How does a helical binder hold on to a surface made mostly of loops? This site, on a peptidase inhibitor family I36 protein from Streptomyces, mixes greasy side chains with charges and exposed backbone, so a partner must cover the nonpolar patches without stranding the polar groups. All the structures and binding outcomes here were computed, not measured.

The target: MRPRDFASGDGSLAAADPCFEGSVHSGWFCAYSGEVYQGDALRWYACGKRSMPWGGYGSWINDQTPGTRATSYNGSGGVPYVTDAPYSYSRSYYWTPVWNIRNC

The starting minibinder, 92 residues long: SLLKTIKKLMKYTEKLADIMAKDIEVAEKKGDNPELLYEVTVMYHKSIVALEFISANKLDTKANQKQAIKFLIIVNNVAEKLIKRFEEYMAQ

The two are predicted to dock like this:
Amino acid sequence: MRPRDFASGDGSLAAADPCFEGSVHSGWFCAYSGEVYQGDALRWYACGKRSMPWGGYGSWINDQTPGTRATSYNGSGGVPYVTDAPYSYSRSYYWTPVWNIRNC
Amino acid sequence: SLLKTIKKLMKYTEKLADIMAKDIEVAEKKGDNPELLYEVTVMYHKSIVALEFISANKLDTKANQKQAIKFLIIVNNVAEKLIKRFEEYMAQ
């Protein structure tokens, strides 16, 4: 069971987003379908590997516990990218080659 | 108006971010409080992310405008507390 199965909301300010709470650590990794944290979101709190539902240019925030890095996987099981440890982010990130993400 | 309030809060967030950037430089040079350096660095970057996110939003509904105000107040309050902790650290 996951705390949130799939966040189908947007990155809008009207929706609650744990990656935008003001504490030093939220514990969350958040991926967004649009750049600058806009669009649909997929969020991880518990450690898990989840398929990516979108491509194109999006964004992400890594506000997990210190030292925790998220790993992206392509369709062949390769690792095209591993994020920096928290607090890290990308306002523009190319999702198309990413088939899965494991947040920790 | 709510938009004028948002603009004022964002300017204040920018001022706090500038202070934290200087605090980070000082803490890096001192090198004796890695926990405080980490916390100020995180909050600095969260302030930048918040400014970028709000700037990219159309802010075309009152709901979005009110949430932006709430969010900026929270960010500014956390930043103020960390800046004060840094001042206390420097005074010891």

The binder's second helix lay across the site, with Val49 and Phe53 against the target's Phe20 and Tyr37. On either side, binder Lys46 and Glu52 formed salt bridges with target Asp63 and Arg91. The third helix ran alongside, touching target Leu13, Phe20 and Gly22. Every change was made in the binder, on the running best.

## Mutant 1: Asn64Lys, Ile74Ser

Relative to the start, Asn64Lys with Ile74Ser made a better predicted binder. Lys64 traded a backbone hydrogen bond to target Ala14 for a salt bridge with Asp10 and packing on Leu13. Ser74 hydrogen-bonded to the backbone of target Gly22, where isoleucine had only packed. Either could have helped, and both were carried forward.

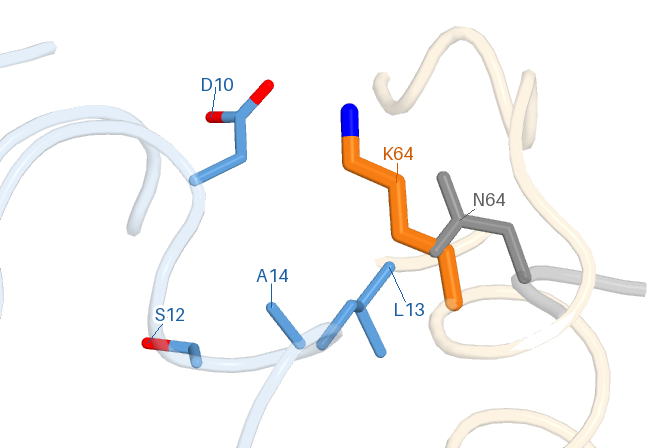
Asn64Lys, with the old side chain gray, the new one orange, and target residues including Asp10, Leu13 and Ala14 blue. Throughout, dashed lines are the polar contacts of just the one model drawn; a bond that most other predictions lack is treated as absent in the text.

## Mutant 2: Tyr38Lys, Lys46Met, Ala50Ser

With Tyr38Lys, Lys46Met and Ala50Ser, predicted binding suffered badly. Methionine could replace neither lysine's salt bridge to target Asp63 nor its hydrogen bonds to the backbone of Glu21, Ser23 and Val24. Position 38 also let go of target His25, Pro66 and Pro86, Ser50 hardly reached Phe20, and the binder shifted. Losing Lys46 was a plausible cause, though not an isolated one.

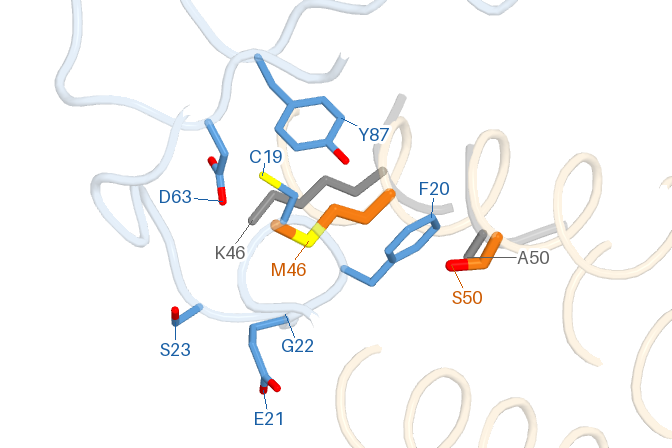
Lys46Met and Ala50Ser near target Phe20, Glu21, Asp63 and Tyr87.

## Mutant 3: Glu52Asn, Phe53Tyr, Lys64Arg

The modelled interface for Glu52Asn, Phe53Tyr and Lys64Arg was likely worse than that of the running best. Tyr53 kept most of phenylalanine's packing, but the salt bridges to target Arg91 and Asp10 disappeared, which may explain the drop. Arg64, though still positive, bonded to the backbone of target Gly9 instead.

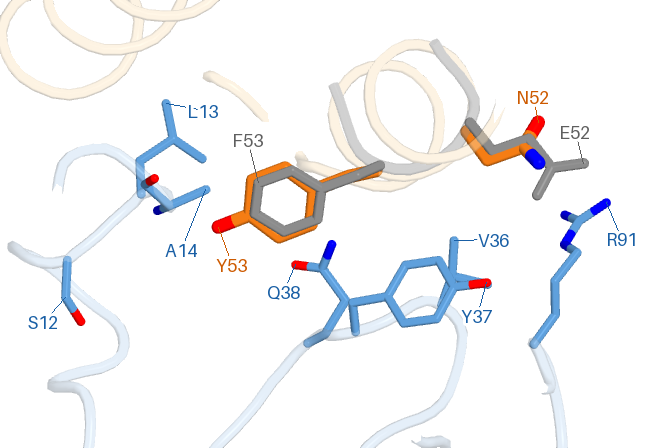
Phe53Tyr and Glu52Asn beside target Leu13, Tyr37 and Arg91.

## Mutant 4: Phe53Asp

Once the binder acquired Phe53Asp, the complex was predicted to be far less stable. Phenylalanine had nestled among target Leu13, Phe20 and Tyr37, whereas this mutant could not be placed reliably. Presumably a short, charged side chain both gave up that packing and resisted burial.

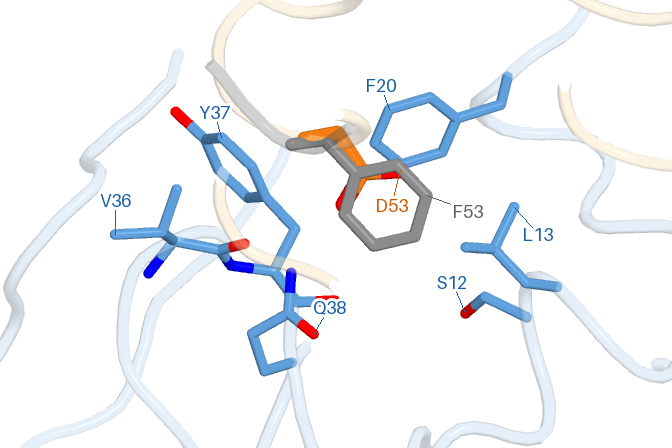
Phe53Asp, overlaid on the earlier pose, among target Leu13, Phe20 and Tyr37.

## Mutant 5: Phe53Gln, Ala56Asn, Val78His

Compared with the running best, Phe53Gln, Ala56Asn and Val78His gave a poorer predicted binder. Gln53 stayed in the pocket and hydrogen-bonded to the backbone of target Ser12 and Tyr37. Asn56 and His78 still touched target Val36 and Gly22, but binder Ser74 lost its hydrogen bond. The new polar contacts may not have repaid the loss of a hydrophobic ring.

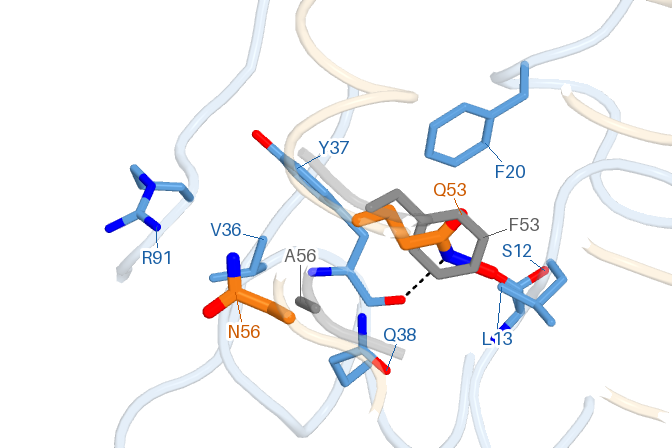
Phe53Gln and Ala56Asn with target Ser12, Phe20, Val36 and Tyr37.

## Mutant 6: Tyr38Arg, Lys46Leu, Glu52Ile

With Tyr38Arg, Lys46Leu and Glu52Ile, computed binding fell sharply. No trustworthy arrangement emerged, so the new contacts were unknown. Leucine and isoleucine cannot form salt bridges, however, and abandoning target Asp63 and Arg91 together was probably costly.

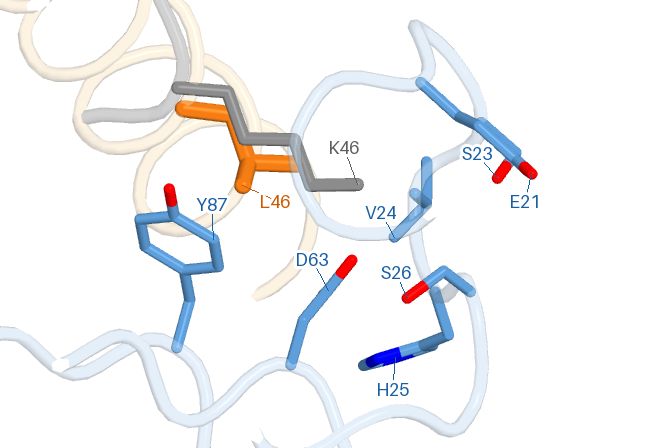
Lys46Leu, superimposed on the earlier pose, near target Glu21, Ser23 and Asp63.

## Mutant 7: Ala50Leu

For Ala50Leu, the predicted interface was likely better than that of the running best. Alanine had only grazed target Phe20, while leucine packed against the ring, apparently filling spare room. Binder Gln67 and Phe71 gained contacts around target Ala16, although binder Tyr38 released target His25 and Pro86. Leu50 was carried forward.

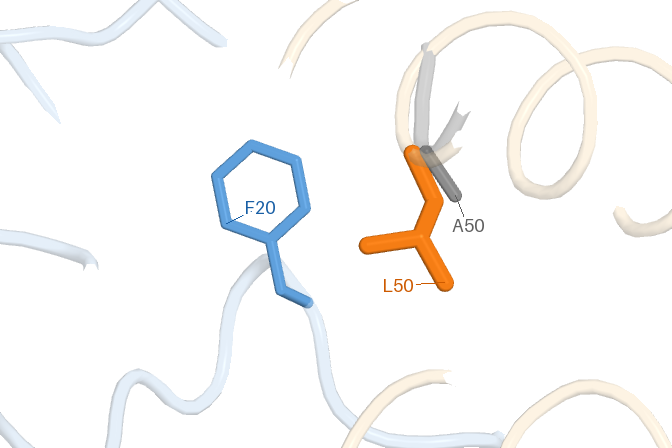
Ala50Leu beside target Phe20.

## Mutant 8: Gln67Arg, Phe71Leu

With Gln67Arg and Phe71Leu in place, the complex was expected to be about as stable as before. Arg67 moved a backbone hydrogen bond from target Ala16 to Ala15. Leu71 retained only target Phe20 from phenylalanine's broad footprint, hinting that the rest was dispensable. Neither change was kept.

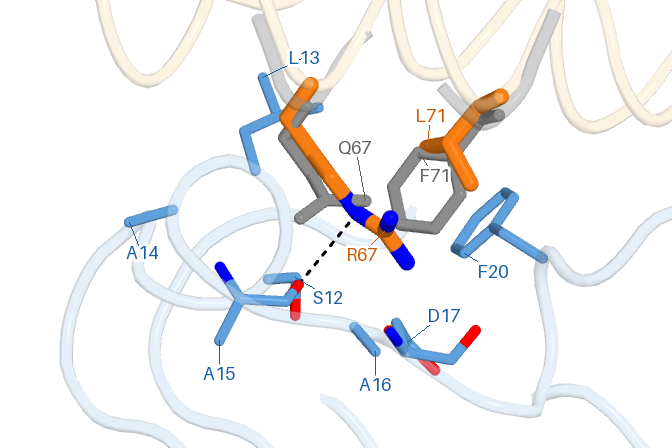
Gln67Arg and Phe71Leu near target Leu13, Ala15, Ala16 and Phe20.

## Mutant 9: Asn57Ser, Phe71Lys

Relative to the running best, Asn57Ser with Phe71Lys made a roughly equivalent predicted binder. Serine preserved asparagine's contacts with target Leu13 and Gln38. Lys71 lay against target Phe20 and bonded to the Ala15 backbone, perhaps offsetting a hydrogen bond lost by binder Gln67. The running best stood.

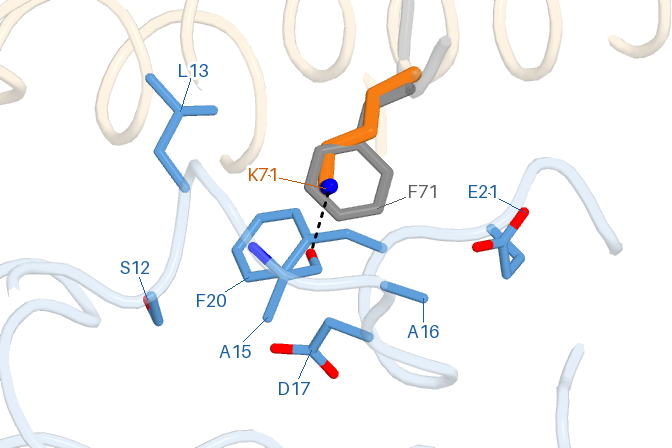
Phe71Lys with target Ala15, Ala16 and Phe20.

## Mutant 10: Tyr38Met, Val49Ile, Val78Ser

With Tyr38Met, Val49Ile and Val78Ser, modelled binding suffered. Position 38 exchanged target Pro66 for His25, Ile49 kept valine's aromatic neighbours and reached target Ile61, and Ser78 added a hydrogen bond to target Gly22. These contacts did not explain the decline.

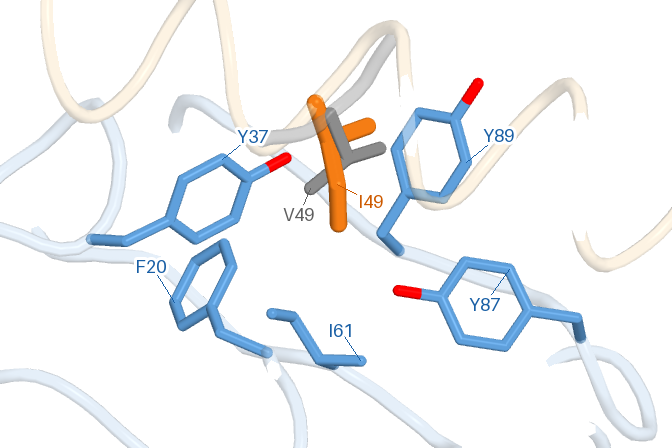
Val49Ile among target Phe20, Tyr37, Ile61, Tyr87 and Tyr89.

## Mutant 11: His45Asn, Phe53Leu

The computed interface for His45Asn and Phe53Leu was likely on a par with the running best. Asn45 packed against target Tyr87 and Tyr89, as histidine had, and hydrogen-bonded to the latter. Leu53 still covered target Leu13, Phe20 and Tyr37, suggesting that hydrophobic bulk mattered more there than aromaticity. The pair was not adopted.

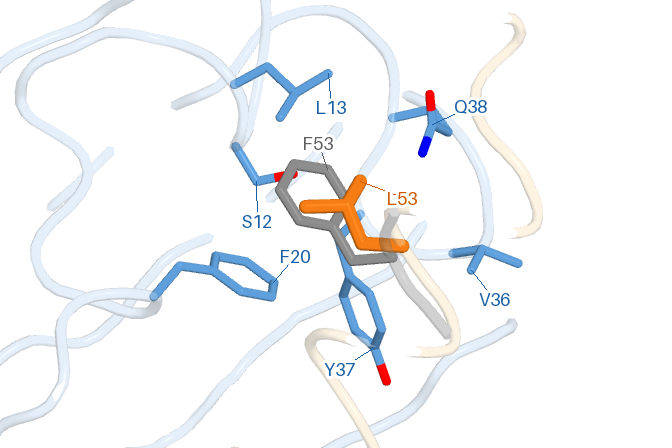
Phe53Leu beside target Leu13, Phe20 and Tyr37.

## Mutant 12: Asn57Trp, Val75Tyr

Given Asn57Trp and Val75Tyr, the complex was predicted to be about equally stable. Neither large ring did more than brush the target, and position 57 lost its hydrogen bond to target Gln38. Packing on target Leu13 thinned while binder Tyr38 regained its earlier contacts, possibly in compensation. Both changes were left behind.

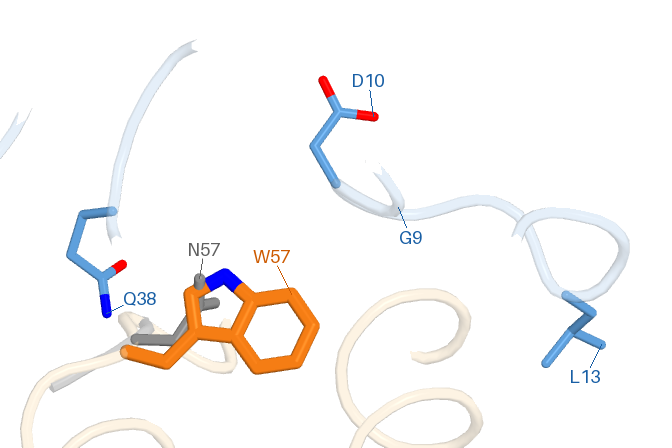
Asn57Trp near target Asp10, Leu13 and Gln38.

## Mutant 13: Glu52Pro

Against the running best, Glu52Pro made a poorer predicted binder. The salt bridge to target Arg91 vanished, and proline scarcely reached the surface. Proline also lacks the backbone hydrogen that a helix uses for bonding, so lost charge and helix strain could both have contributed.

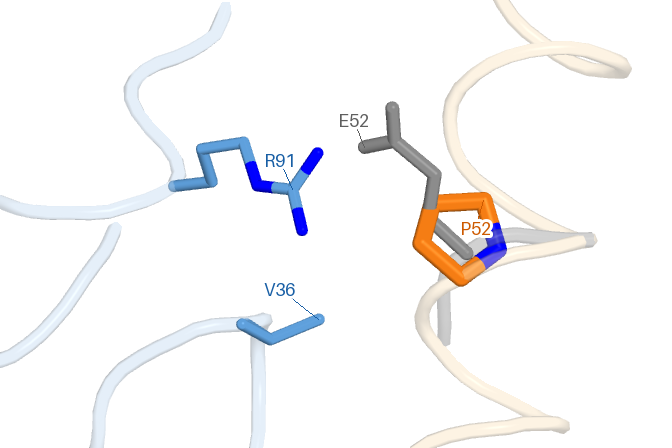
Glu52Pro with target Val36 and Arg91.

## Mutant 14: Val49Phe, Asn57Tyr

With Val49Phe and Asn57Tyr, predicted binding suffered severely. Phe49 met the same aromatic residues as valine, and Tyr57 switched its hydrogen bond from target Gln38 to the Asp10 backbone. Meanwhile, binder Phe53 lost target Gln38, and binder Ala56 lost target Val36. The bulkier Phe49 may have propped the helix away from the surface.

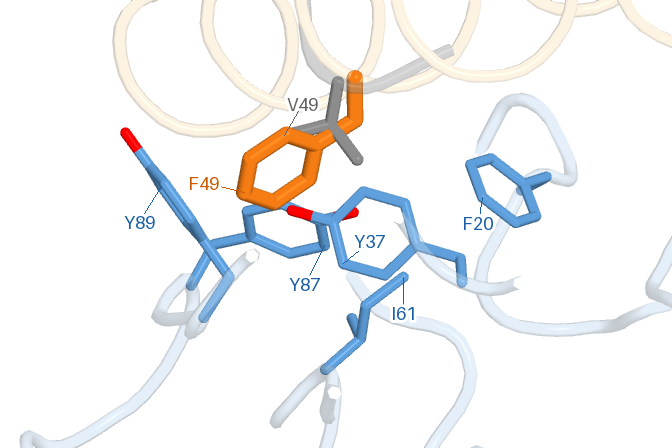
Val49Phe among target Phe20, Tyr37, Tyr87 and Tyr89.

## Mutant 15: Asn57Ser, Phe71Tyr, Lys81Glu

For Asn57Ser, Phe71Tyr and Lys81Glu, the modelled interface was likely better than that of the running best. Tyr71 stayed on target Phe20 and added hydrogen bonds to the backbone of Ser12, Ala15 and Asp17. Ser57 kept the bond to target Gln38, binder Leu59 took over its packing on target Leu13, and position 81 made no lasting contact before or after. No single change could be credited, and all three were carried forward.

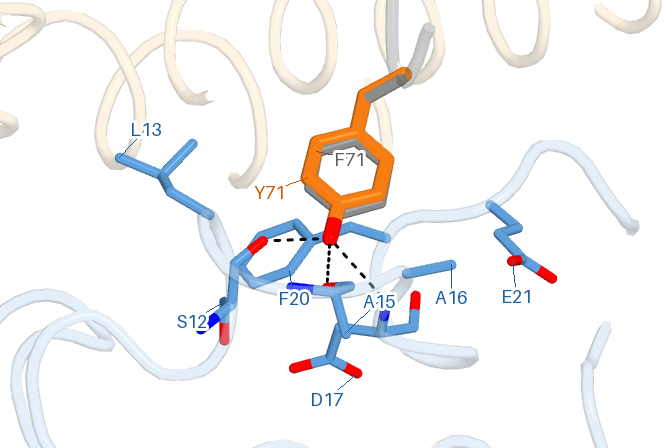
Phe71Tyr with target Ser12, Ala15, Asp17 and Phe20.

## Mutant 16: Met43Ser, Tyr71Phe

After Met43Ser and Tyr71Phe, the complex was expected to remain about as stable. Ser43 gave up methionine's packing on target Ser23 and Val24, and Phe71 lost tyrosine's hydrogen bonds while staying on target Phe20. That cast doubt on those bonds as the sole source of the previous gain. The running best was retained.

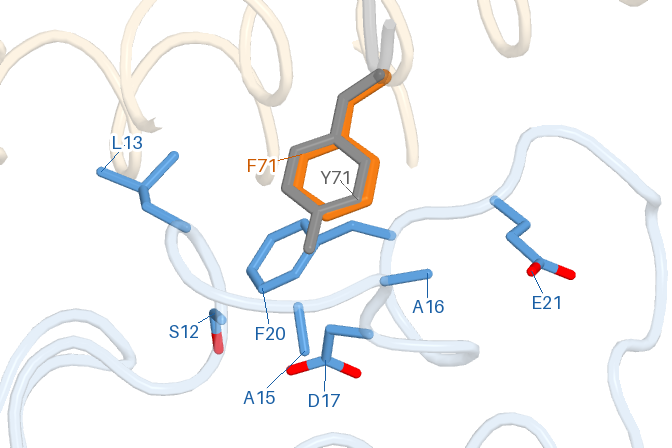
Tyr71Phe near target Ser12, Asp17 and Phe20.

## Mutant 17: Lys46Gly, Leu50Ala, Phe53Val

Relative to the running best, Lys46Gly, Leu50Ala and Phe53Val made a far poorer predicted binder. Gly46 lost the salt bridge to target Asp63 and the neighbouring backbone bonds, Ala50 fell short of target Phe20, and Val53 no longer reached target Ser12 or Gln38. The losses probably added up, and glycine may also have loosened the helix.

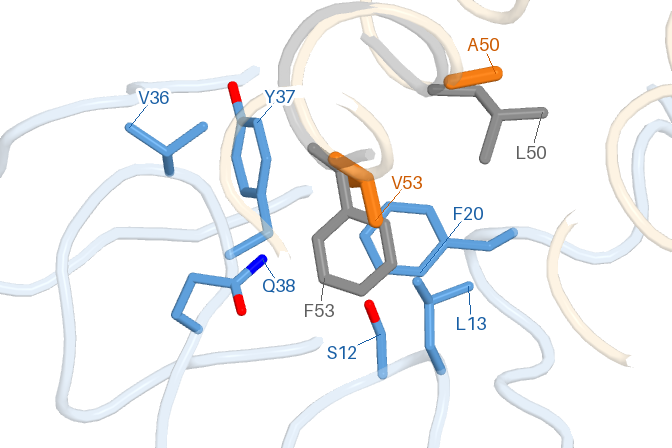
Phe53Val and Leu50Ala beside target Leu13, Phe20 and Tyr37.

## What this target wants

The best design overall was mutant 15, predicted to bind far better than the start. It carried Ala50Leu, Asn57Ser, Asn64Lys, Phe71Tyr, Ile74Ser and Lys81Glu.

Its sequence: SLLKTIKKLMKYTEKLADIMAKDIEVAEKKGDNPELLYEVTVMYHKSIVLLEFISASKLDTKAKQKQAIKYLISVNNVAEELIKRFEEYMAQ

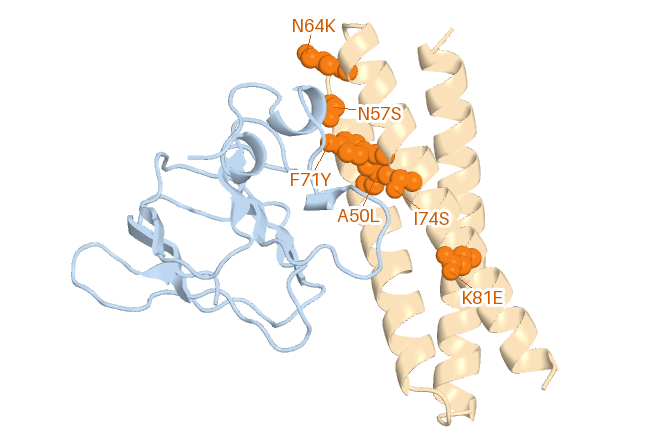
The final complex, with the target pale blue, the binder pale orange, and side chains that differ from the start as orange spheres.

The predictions favored a closely fitted hydrophobic centre on the binder's second helix, facing target Phe20 and its neighbours: a compact valine at 49, leucine at 50, and phenylalanine or perhaps leucine at 53. Leu50 was the only gain traced to a single change.

Around that centre, they favored complementary charges, with binder Lys46, Glu52 and Lys64 meeting target Asp63, Arg91 and Asp10. Serines at binder positions 57 and 74 suited the polar rim. Position 71 held tyrosine in the best design but tolerated several side chains, all of which reached target Phe20.

The predictions argued against aspartate at binder position 53 and proline at 52. Less directly, since these changes came in combinations, they also argued against enlarging Val49, making position 53 small or polar, and replacing Tyr38 or Lys46. Every mutant without Lys46 was predicted to bind far worse.